Substitutions in an antibody against hemerythrin

A tryptophan, set on a strand beside loops rich in proline and aspartate and near helices bearing arginines, marks this site on a hemerythrin from Alphaproteobacteria. The binder is an antibody Fv. All structures and outcomes here come from a structural model, so they are plausible predictions that no experiment has checked.

Target sequence, possibly a single domain: MNEQAIAPGERVVDVRIIDPGVRHTIIQQLFSHLRDGQTLQLVVDHNPRRLKLLLEAGSGGRFSWDDLESGPDVWRVRIGRGGRA

Starting antibody: VH: DVQLQESGPSLVKPSQTLSLTCSVTGDSIEFRSWSWIRKFPGNRLEYMGYVSDNGKTYYNPSLKSRISITRDTSKNQYYLDLNSVTTEDTATYYCANGGGWYWGQGTLVTVSA VL: DIVLTQSPATLSVTPGNSVSLSCRASQSVSNKLHWYQQKSHESPRLLIKYASNLLSGIPSRFSGSGSGTDFTLSINSVETEDFGMYFCQQVESSNKTFGGGTKLEIK

Predicted starting complex, target first:
């Protein structure tokens, strides 16, 4: 879908090539640097439901999560940091 | 540490069903796709199929009428059933996650009268 | 099904020399090609994902290149621990087929 293309200024971060043991730290760092209204696309090789829960709990406010691809090989999600809670 | 271990019979007679279990420790099977792969004598690898994080399956067309892959998330196990085996099904069977990061040690299954 | 043809079937090399292993796909798989090593009595070990991405913990003498239908695994200055089987796997289709393998052996 055209709406699932890369948004202007959006980064696509593919962690499928990164050792699973270090992915968590990298993703949290990227998320912490998102500005209000900014999004990134995360590409992973496992269902990121636990990551979603972790980010929701730690956001202190609104974040957005849009599932663009839902397995079985690739999960792609658009993650954003909301303005105010 | 994610670990996979295959278990099941090492000898199966022709026309029977080959049934194997992959036991997974160190992570929940609920969040990944899980595959079966086999290695024939002569070192050829064959992708057999997978069961996904939501329970959907895919099977290699050459095996489709004979193969079933299932899972039990409460036991953290997934399974291979291969019906109507012949001596051509003699192979080492591996379980692996869909990304290829984790493999079991493999189990040799011989199909012989 | 996407067929992967690996060549040569056997490659004899003296340690210290460099080698290249070929994997050709019957149709384009873009960059969705992985390389595995399998030593005797061991399970396959993932070396490279998506044609060229060397995984953490794999020696830097390994590298991968190619896209589409032609892929190469290169080993610069082969060490004795590198002998064994090498397989390519495509993950473009749901039937994630493997190549026939290249046996790397001591000359």
């Amino acid at each position: 879908m055209n709406e699932q293309a890369i948004a202007p200024g959006e980064r696509v971060v593919d962690v499928r090539i990164i050792d699973p043991g270090v992915r968590h730290t990298i993703i949290q760092q990227l998320f912490s640097h998102l500005r209000d209204g900014q999004t990134l696309q995360l590409v992973v090789d496992h269902n990121p439901r636990r990551l979603k829960l972790l980010l929701e709990a730690g956001s202190g406010g609104r974040f957005s999560w849009d599932d663009l691809e839902s397995g079985p090989d690739v999960w792609r999600v658009r993650i954003g940091r909301g303005g105010r809670a | 540490d994610v670990q996979l271990q295959e278990s099941g019979p090492s000898l199966v007679k022709p026309s029977q069903t080959l049934s194997l279990t992959c036991s997974v420790t160190g992570d929940s099977i609920e969040f990944r796709s899980w595959s079966w792969i086999r290695k024939f004598p002569g070192n050829r690898l064959e992708y057999m199929g997978y069961v996904s994080d939501n329970g959907k399956t895919y099977y290699n067309p050459s095996l489709k009428s004979r193969i079933s892959i299932t899972r039990d998330t409460s036991k953290n196990q997934y399974y291979l059933d291969l019906n109507s085996v012949t001596t051509e099904d003699t192979a080492t069977y591996y379980c692996a996650n869909g990304g290829g990061w984790y493999w079991g040690q493999g189990t040799l299954v011989t199909v012989s009268a | 099904d996407i067929v992967l043809t690996q060549s040569p079937a056997t490659l004899s090399v003296t340690p210290g020399n460099s080698v290249s292993l070929s994997c050709r796909a019957s149709q384009s798989v873009s960059n969705k090609l992985h390389w595995y090593q399998q030593k005797s009595h061991e399970s396959p070990r993932l070396l490279i994902k998506y044609a060229s991405n060397l995984l953490s913990g794999i020696p830097s003498r390994f590298s991968g290149s190619g896209s589409g239908t032609d892929f190469t695994l290169s080993i610069n200055s082969v060490e004795t621990e590198d002998f064994g089987m090498y397989f390519c796997q495509q993950v473009e289709s749901s039937n994630k087929t493997f190549g026939g393998g290249t046996k790397l052996e001591i000359k």

Numbering runs sequentially along each chain. Antibody residues are marked heavy or light, and the rest belong to the target. Each variant is made from, and compared with, the template, meaning the best design so far. Its substitutions are dropped unless it becomes the new template.

1. In CDR-H1, heavy Glu30 forms a salt bridge with the target's Arg49, while heavy Phe31 lies against Asn47, Arg49 and Arg50 and hydrogen-bonds to Asn47, backbone to backbone. What do heavy Glu30Gly and Phe31Trp do? They are expected to hurt, and the antibody can no longer be placed reliably. Glycine gives up the charge and tryptophan may be too bulky, but their effects cannot be separated.

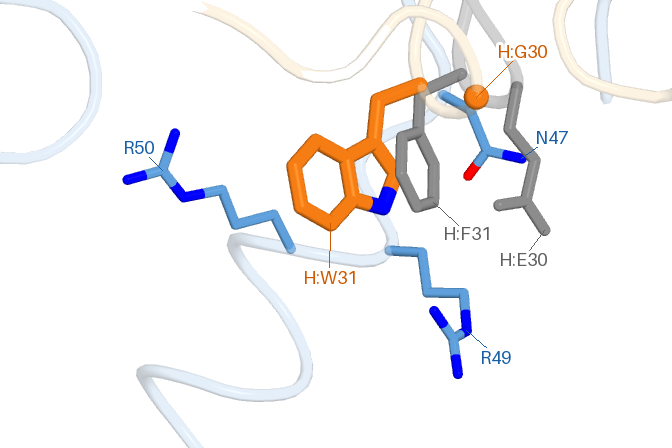
Heavy Phe31Trp and Glu30Gly near Asn47, Arg49 and Arg50, with old side chains gray, new ones orange and target residues blue. Each close-up shows one of several predicted models, with close polar atoms joined by dashes; the text counts only contacts that most of the models share.

2. Heavy Asp53, in CDR-H2, hydrogen-bonds to the target's Asn47 and rests against it and Trp75. How does heavy Asp53Glu fare alongside heavy Glu30Gln, which neutralizes the partner of Arg49? Conservative as it looks, the pair is expected to hurt. The binding mode becomes uncertain. Glutamine cannot form a salt bridge, and glutamate's extra carbon may carry its carboxylate past Asn47.

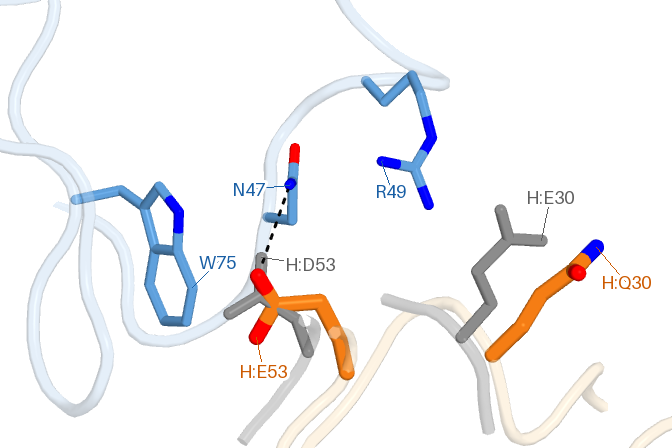
Heavy Asp53Glu and Glu30Gln with the target's Asn47, Arg49 and Trp75.

3. Heavy Tyr50 sits against the target's Pro72, and light Leu55 grazes Ile17. What follows from heavy Tyr50Glu with light Leu55Phe? The change is expected to hurt, leaving no dependable pose. Aromatic rings pack well on proline, so one possible cause is trading that ring for an acid near Asp73.

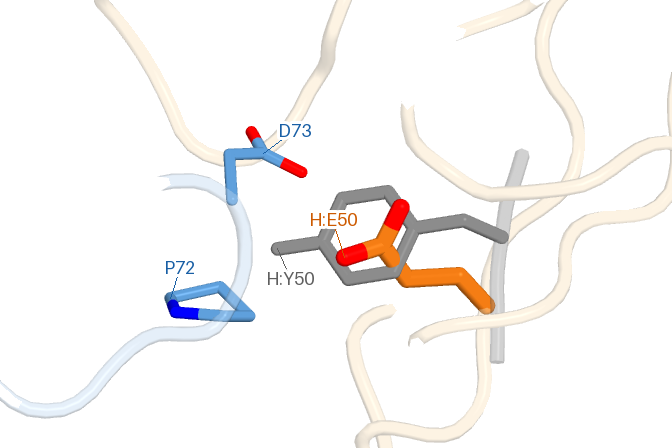
Heavy Tyr50Glu beside the target's Pro72 and Asp73.

4. Light Tyr50, in CDR-L2, both leans on and hydrogen-bonds to the target's Arg16. What if light Tyr50Arg joins heavy Phe31Val, at the contact with Asn47, Arg49 and Arg50? This is expected to hurt badly. With no trustworthy complex to inspect, the reasons are conjecture: arginine may repel Arg16, and valine may be too short to cover phenylalanine's patch.

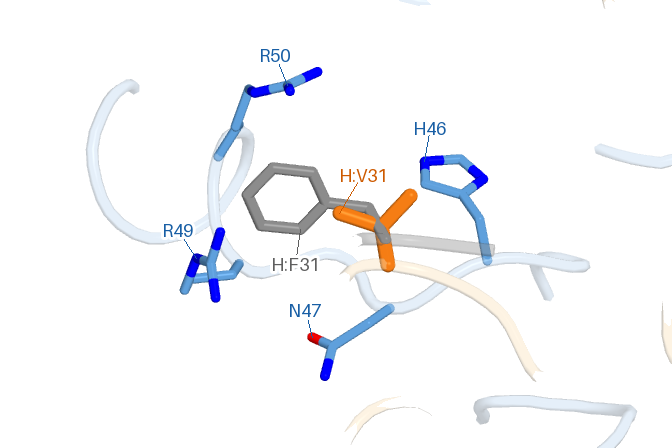
Heavy Phe31Val among the target's His46, Asn47, Arg49 and Arg50.

5. Heavy Gly99, in CDR-H3, just brushes the target's Asp45. What comes of heavy Gly99Thr plus heavy Asp53His, next to Asn47 and Trp75? Together they are expected to hurt, and the model settles on no clear arrangement. Histidine may fit aspartate's spot poorly, or threonine may restrict a loop shape that glycine allows.

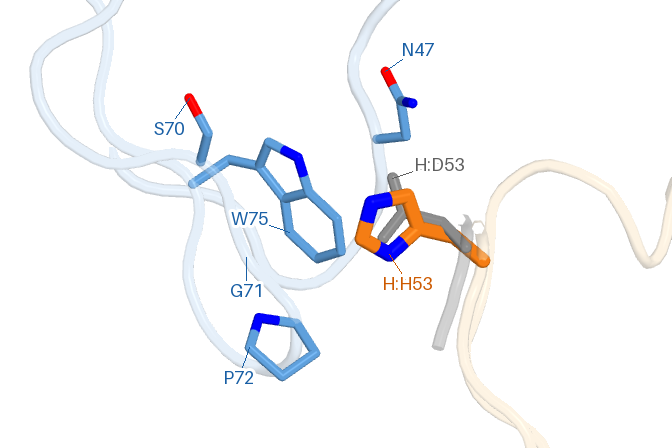
Heavy Asp53His near the target's Asn47, Ser70, Pro72 and Trp75.

6. How do aromatic rings fare at those same positions, with heavy Asp53Phe by Asn47 and Trp75 and heavy Gly99Tyr by Asp45? They are expected to hurt a great deal. Again the pose is unresolved. Phenylalanine's side chain cannot hydrogen-bond to Asn47, and both rings may crowd spaces suited to small residues.

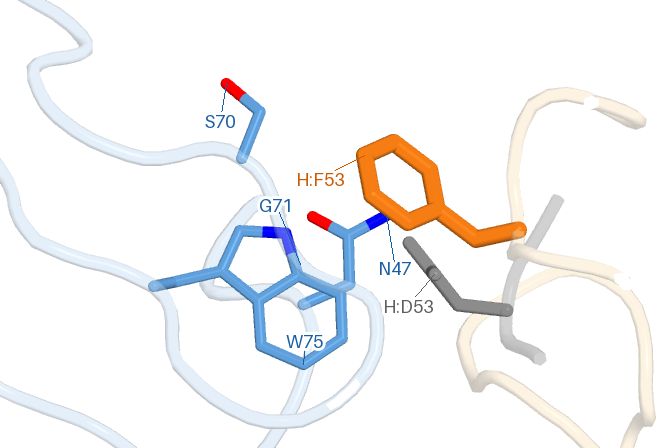
Heavy Asp53Phe near the target's Asn47, Ser70, Gly71 and Trp75.

7. What happens when light Tyr50Gly removes the ring on the target's Arg16 and light Leu55Phe adds one near Ile17? The exchange is expected to hurt, and no convincing placement emerges. Glycine offers Arg16 neither a ring nor a hydroxyl, although Leu55Phe, shared with variant 3, could also be responsible.

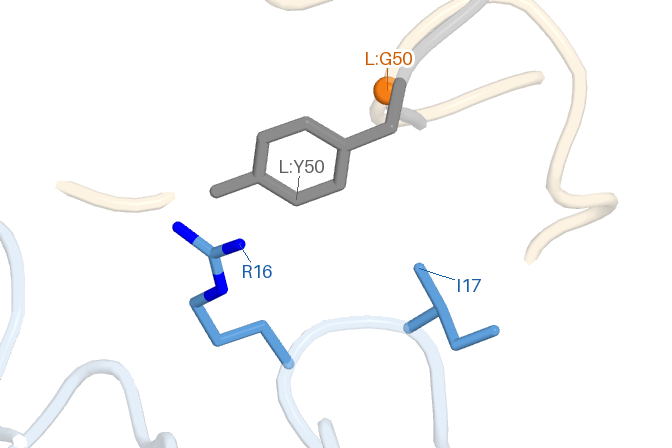
Light Tyr50Gly, overlaid on the template's pose, with the target's Arg16 and Ile17.

8. Neither heavy Tyr58, in CDR-H2, nor heavy Gly98, in CDR-H3, keeps in contact with the target. What is the effect of heavy Tyr58Gly with Gly98Ile? It is expected to help greatly, and this variant becomes the template. Heavy Ile98 now packs against the target's Asp73, while heavy Gly58 stays out of contact. Filling a gap beside Asp73 is a plausible reason, though neither substitution is tested alone.

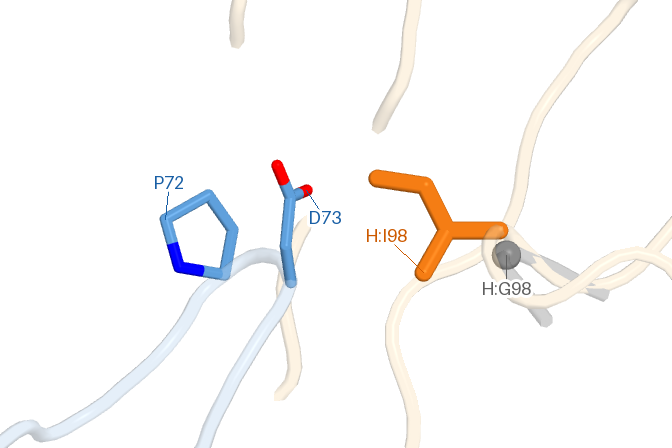
Heavy Gly98Ile beside the target's Pro72 and Asp73.

9. Heavy Arg32 rests on the target's His46, and heavy Asn54 has no lasting partner. How do heavy Arg32Asp and Asn54Lys compare? They are expected to help, and both enter the template. Heavy Asp32 still meets His46, and heavy Lys54 hydrogen-bonds to the backbone of Ser70, probably thanks to its longer reach. Elsewhere, light Lys49 gains a hydrogen bond to the Arg16 backbone and light Lys96 settles against Asp73, so the benefit may be spread across the interface.

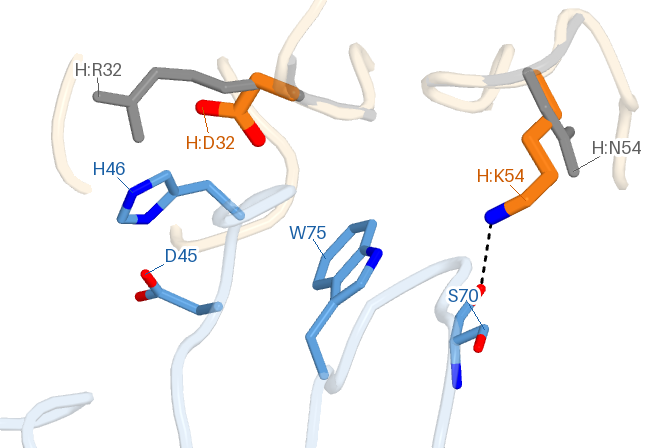
Heavy Arg32Asp and Asn54Lys with the target's Asp45, His46, Ser70 and Trp75.

10. Heavy Ser33 hydrogen-bonds to the backbone of the target's Pro72. What results from heavy Ser33Asp with heavy Phe31Ile, at the Asn47, Arg49 and Arg50 patch? The pair is expected to hurt severely. Heavy Ile31 keeps only the backbone bond to Asn47, and heavy Asp33 lands close to the like-charged Asp73. Heavy Tyr50 and Ser52 lose their packing on Pro72, as does heavy Ile98 on Asp73, suggesting that repulsion pushes this loop away.

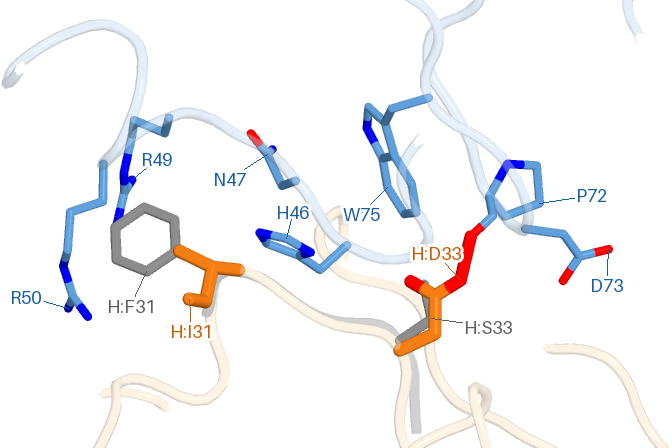
Heavy Phe31Ile and Ser33Asp with the target's Asn47, Arg49, Arg50, Pro72 and Asp73.

11. With heavy Asp32 against the target's His46 and heavy Tyr50 against Pro72, what do heavy Asp32Asn and Tyr50Gly bring? These substitutions are expected to hurt. Heavy Asn32 only skims Asp45 and His46, and heavy Gly50 holds no contact. Packing also lapses between heavy Phe31 and Asn47 and between light Lys96 and Asp73. As in variant 3, Pro72 loses its aromatic partner, which may explain part of the decline.

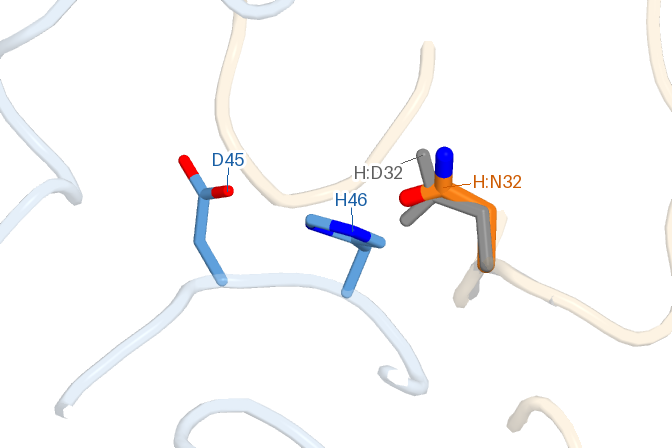
Heavy Asp32Asn near the target's Asp45 and His46.

12. In the current template, heavy Ser52 packs against the target's Pro72 and light Leu55 against Ile17. What does trimming them with heavy Ser52Ala and light Leu55Val do? It is expected to hurt considerably. Both smaller residues hardly reach their partners. Although light Lys49 gains packing on Arg16, heavy Asp53 no longer packs on Asn47 or Trp75, and heavy Lys54 releases Ser70. The serine hydroxyl may help position CDR-H2.

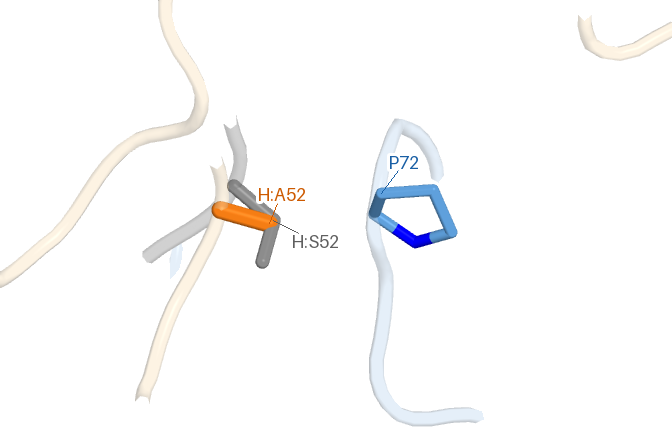
Heavy Ser52Ala beside the target's Pro72.

13. Heavy Asp27 forms a salt bridge with the target's Arg50, which heavy Phe31 touches along with Asn47 and Arg49. Where do heavy Asp27Ser and Phe31Leu leave the design? They are expected to make little difference, so the template stands. Heavy Ser27 has no steady partner, while heavy Leu31 keeps the Asn47 backbone bond and packs on Arg49. The salt bridge seems dispensable here, and leucine may preserve enough of phenylalanine's shape.

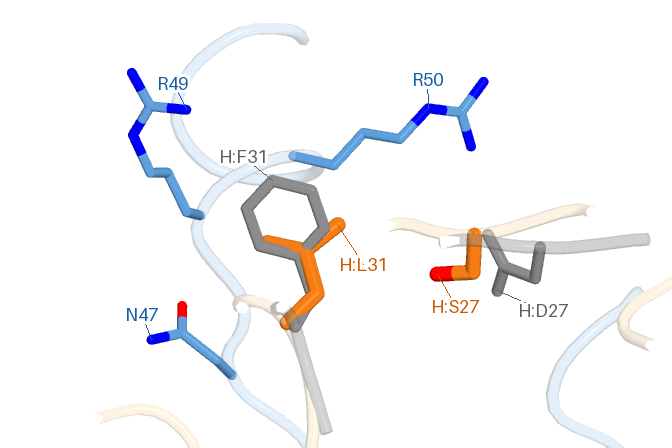
Heavy Phe31Leu and Asp27Ser with the target's Asn47, Arg49 and Arg50.

14. Heavy Gly100, in CDR-H3, and light Leu54, in CDR-L2, make no sustained contact with the target. What about heavy Gly100Phe with light Leu54Arg? This combination is expected to help and becomes the template. Neither new residue holds on to the target either, so contacts do not explain the gain. An indirect effect on loop shape is possible.

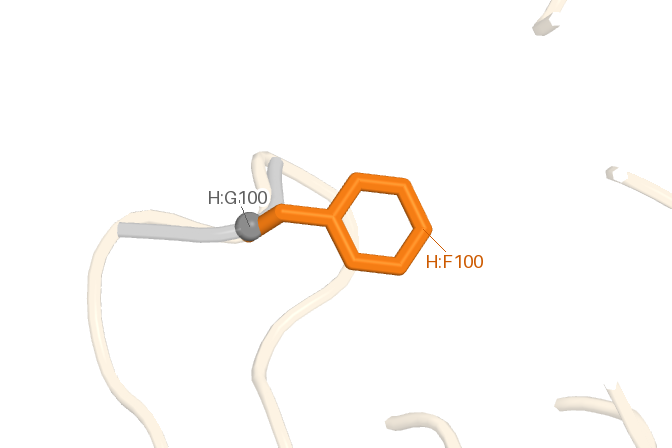
Heavy Gly100Phe, with no target residue close enough to draw.

15. Light Lys49, a framework residue, hydrogen-bonds to the backbone of the target's Arg16 and forms a salt bridge with Asp45, while light Asn53 lies against Ile17. How do light Lys49His and Asn53Arg perform? They are expected to hurt sharply, with the antibody's position left in doubt. Histidine, shorter and mostly neutral, probably cannot replace the salt bridge, and arginine adds positive charge near Arg16.

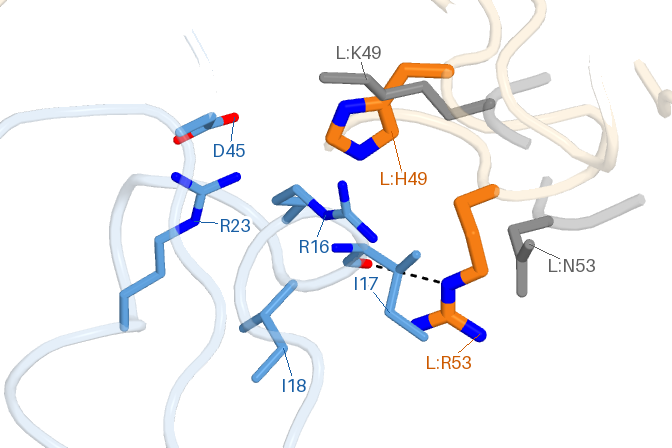
Light Lys49His and Asn53Arg with the target's Arg16, Ile17, Ile18, Arg23 and Asp45.

16. Heavy Trp101 spans the target's Ile17, Ile18, Asp19 and Pro20 and hydrogen-bonds to Asp45, while heavy Lys54 bonds to the Ser70 backbone. What follows from heavy Lys54Gly and Trp101Tyr? The variant is expected to hurt substantially. Heavy Tyr101 hydrogen-bonds to Arg23 and Asp45 but packs only on Pro20, and heavy Gly54 loses Ser70. The added bond apparently cannot offset the smaller ring and missing lysine.

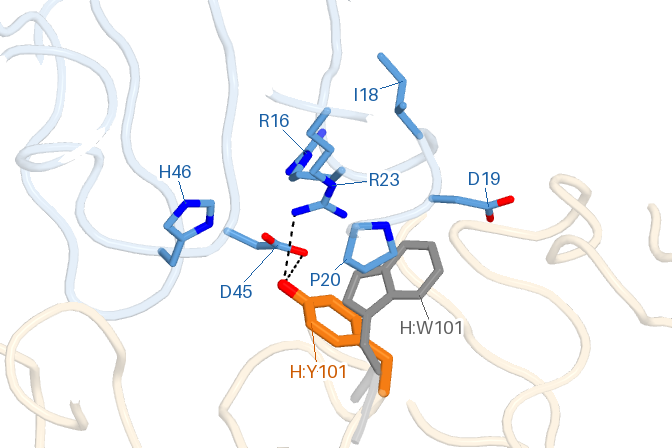
Heavy Trp101Tyr with the target's Ile18, Asp19, Pro20, Arg23 and Asp45.

The best design overall is variant 14, carrying heavy Arg32Asp, Asn54Lys, Tyr58Gly, Gly98Ile and Gly100Phe and light Leu54Arg. It is predicted to be far better than the start, with a confidently modelled interface.

Final antibody: VH: DVQLQESGPSLVKPSQTLSLTCSVTGDSIEFDSWSWIRKFPGNRLEYMGYVSDKGKTGYNPSLKSRISITRDTSKNQYYLDLNSVTTEDTATYYCANIGFWYWGQGTLVTVSA VL: DIVLTQSPATLSVTPGNSVSLSCRASQSVSNKLHWYQQKSHESPRLLIKYASNRLSGIPSRFSGSGSGTDFTLSINSVETEDFGMYFCQQVESSNKTFGGGTKLEIK

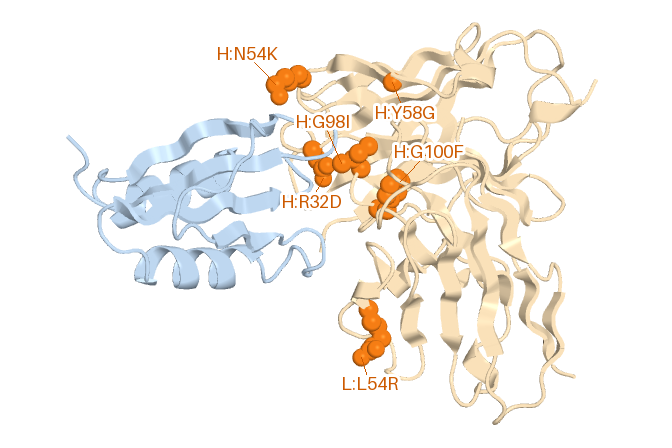
The final complex, with the target pale blue, the antibody pale orange and side chains that differ from the start as orange spheres.

What does this target want from a binder? Because substitutions come in pairs, each preference is an inference. Along the target's Arg16 to Pro20 loop, the predictions favor a broad ring at heavy Trp101, an aromatic hydrogen-bonding partner at light Tyr50, and light Asn53 and Leu55 against Ile17. Light Lys49 supplies positive charge for Asp45.

Around the target's Pro72 and Asp73, they favor a ring at heavy Tyr50, small hydroxyl groups at heavy Ser33 and Ser52, hydrophobic bulk at heavy Ile98 and positive charge at light Lys96. Short, acidic heavy Asp53 suits Asn47 and Trp75, and long heavy Lys54 reaches the Ser70 backbone. Near Asn47 and Arg49, heavy position 31 accommodates phenylalanine or leucine.

The predictions argue against acids near Asp73, arginine near Arg16, larger residues at heavy positions 53 and 99, valine, isoleucine or tryptophan at heavy position 31, and shrinking the side chains that cover Ile17, Pro20 and Pro72.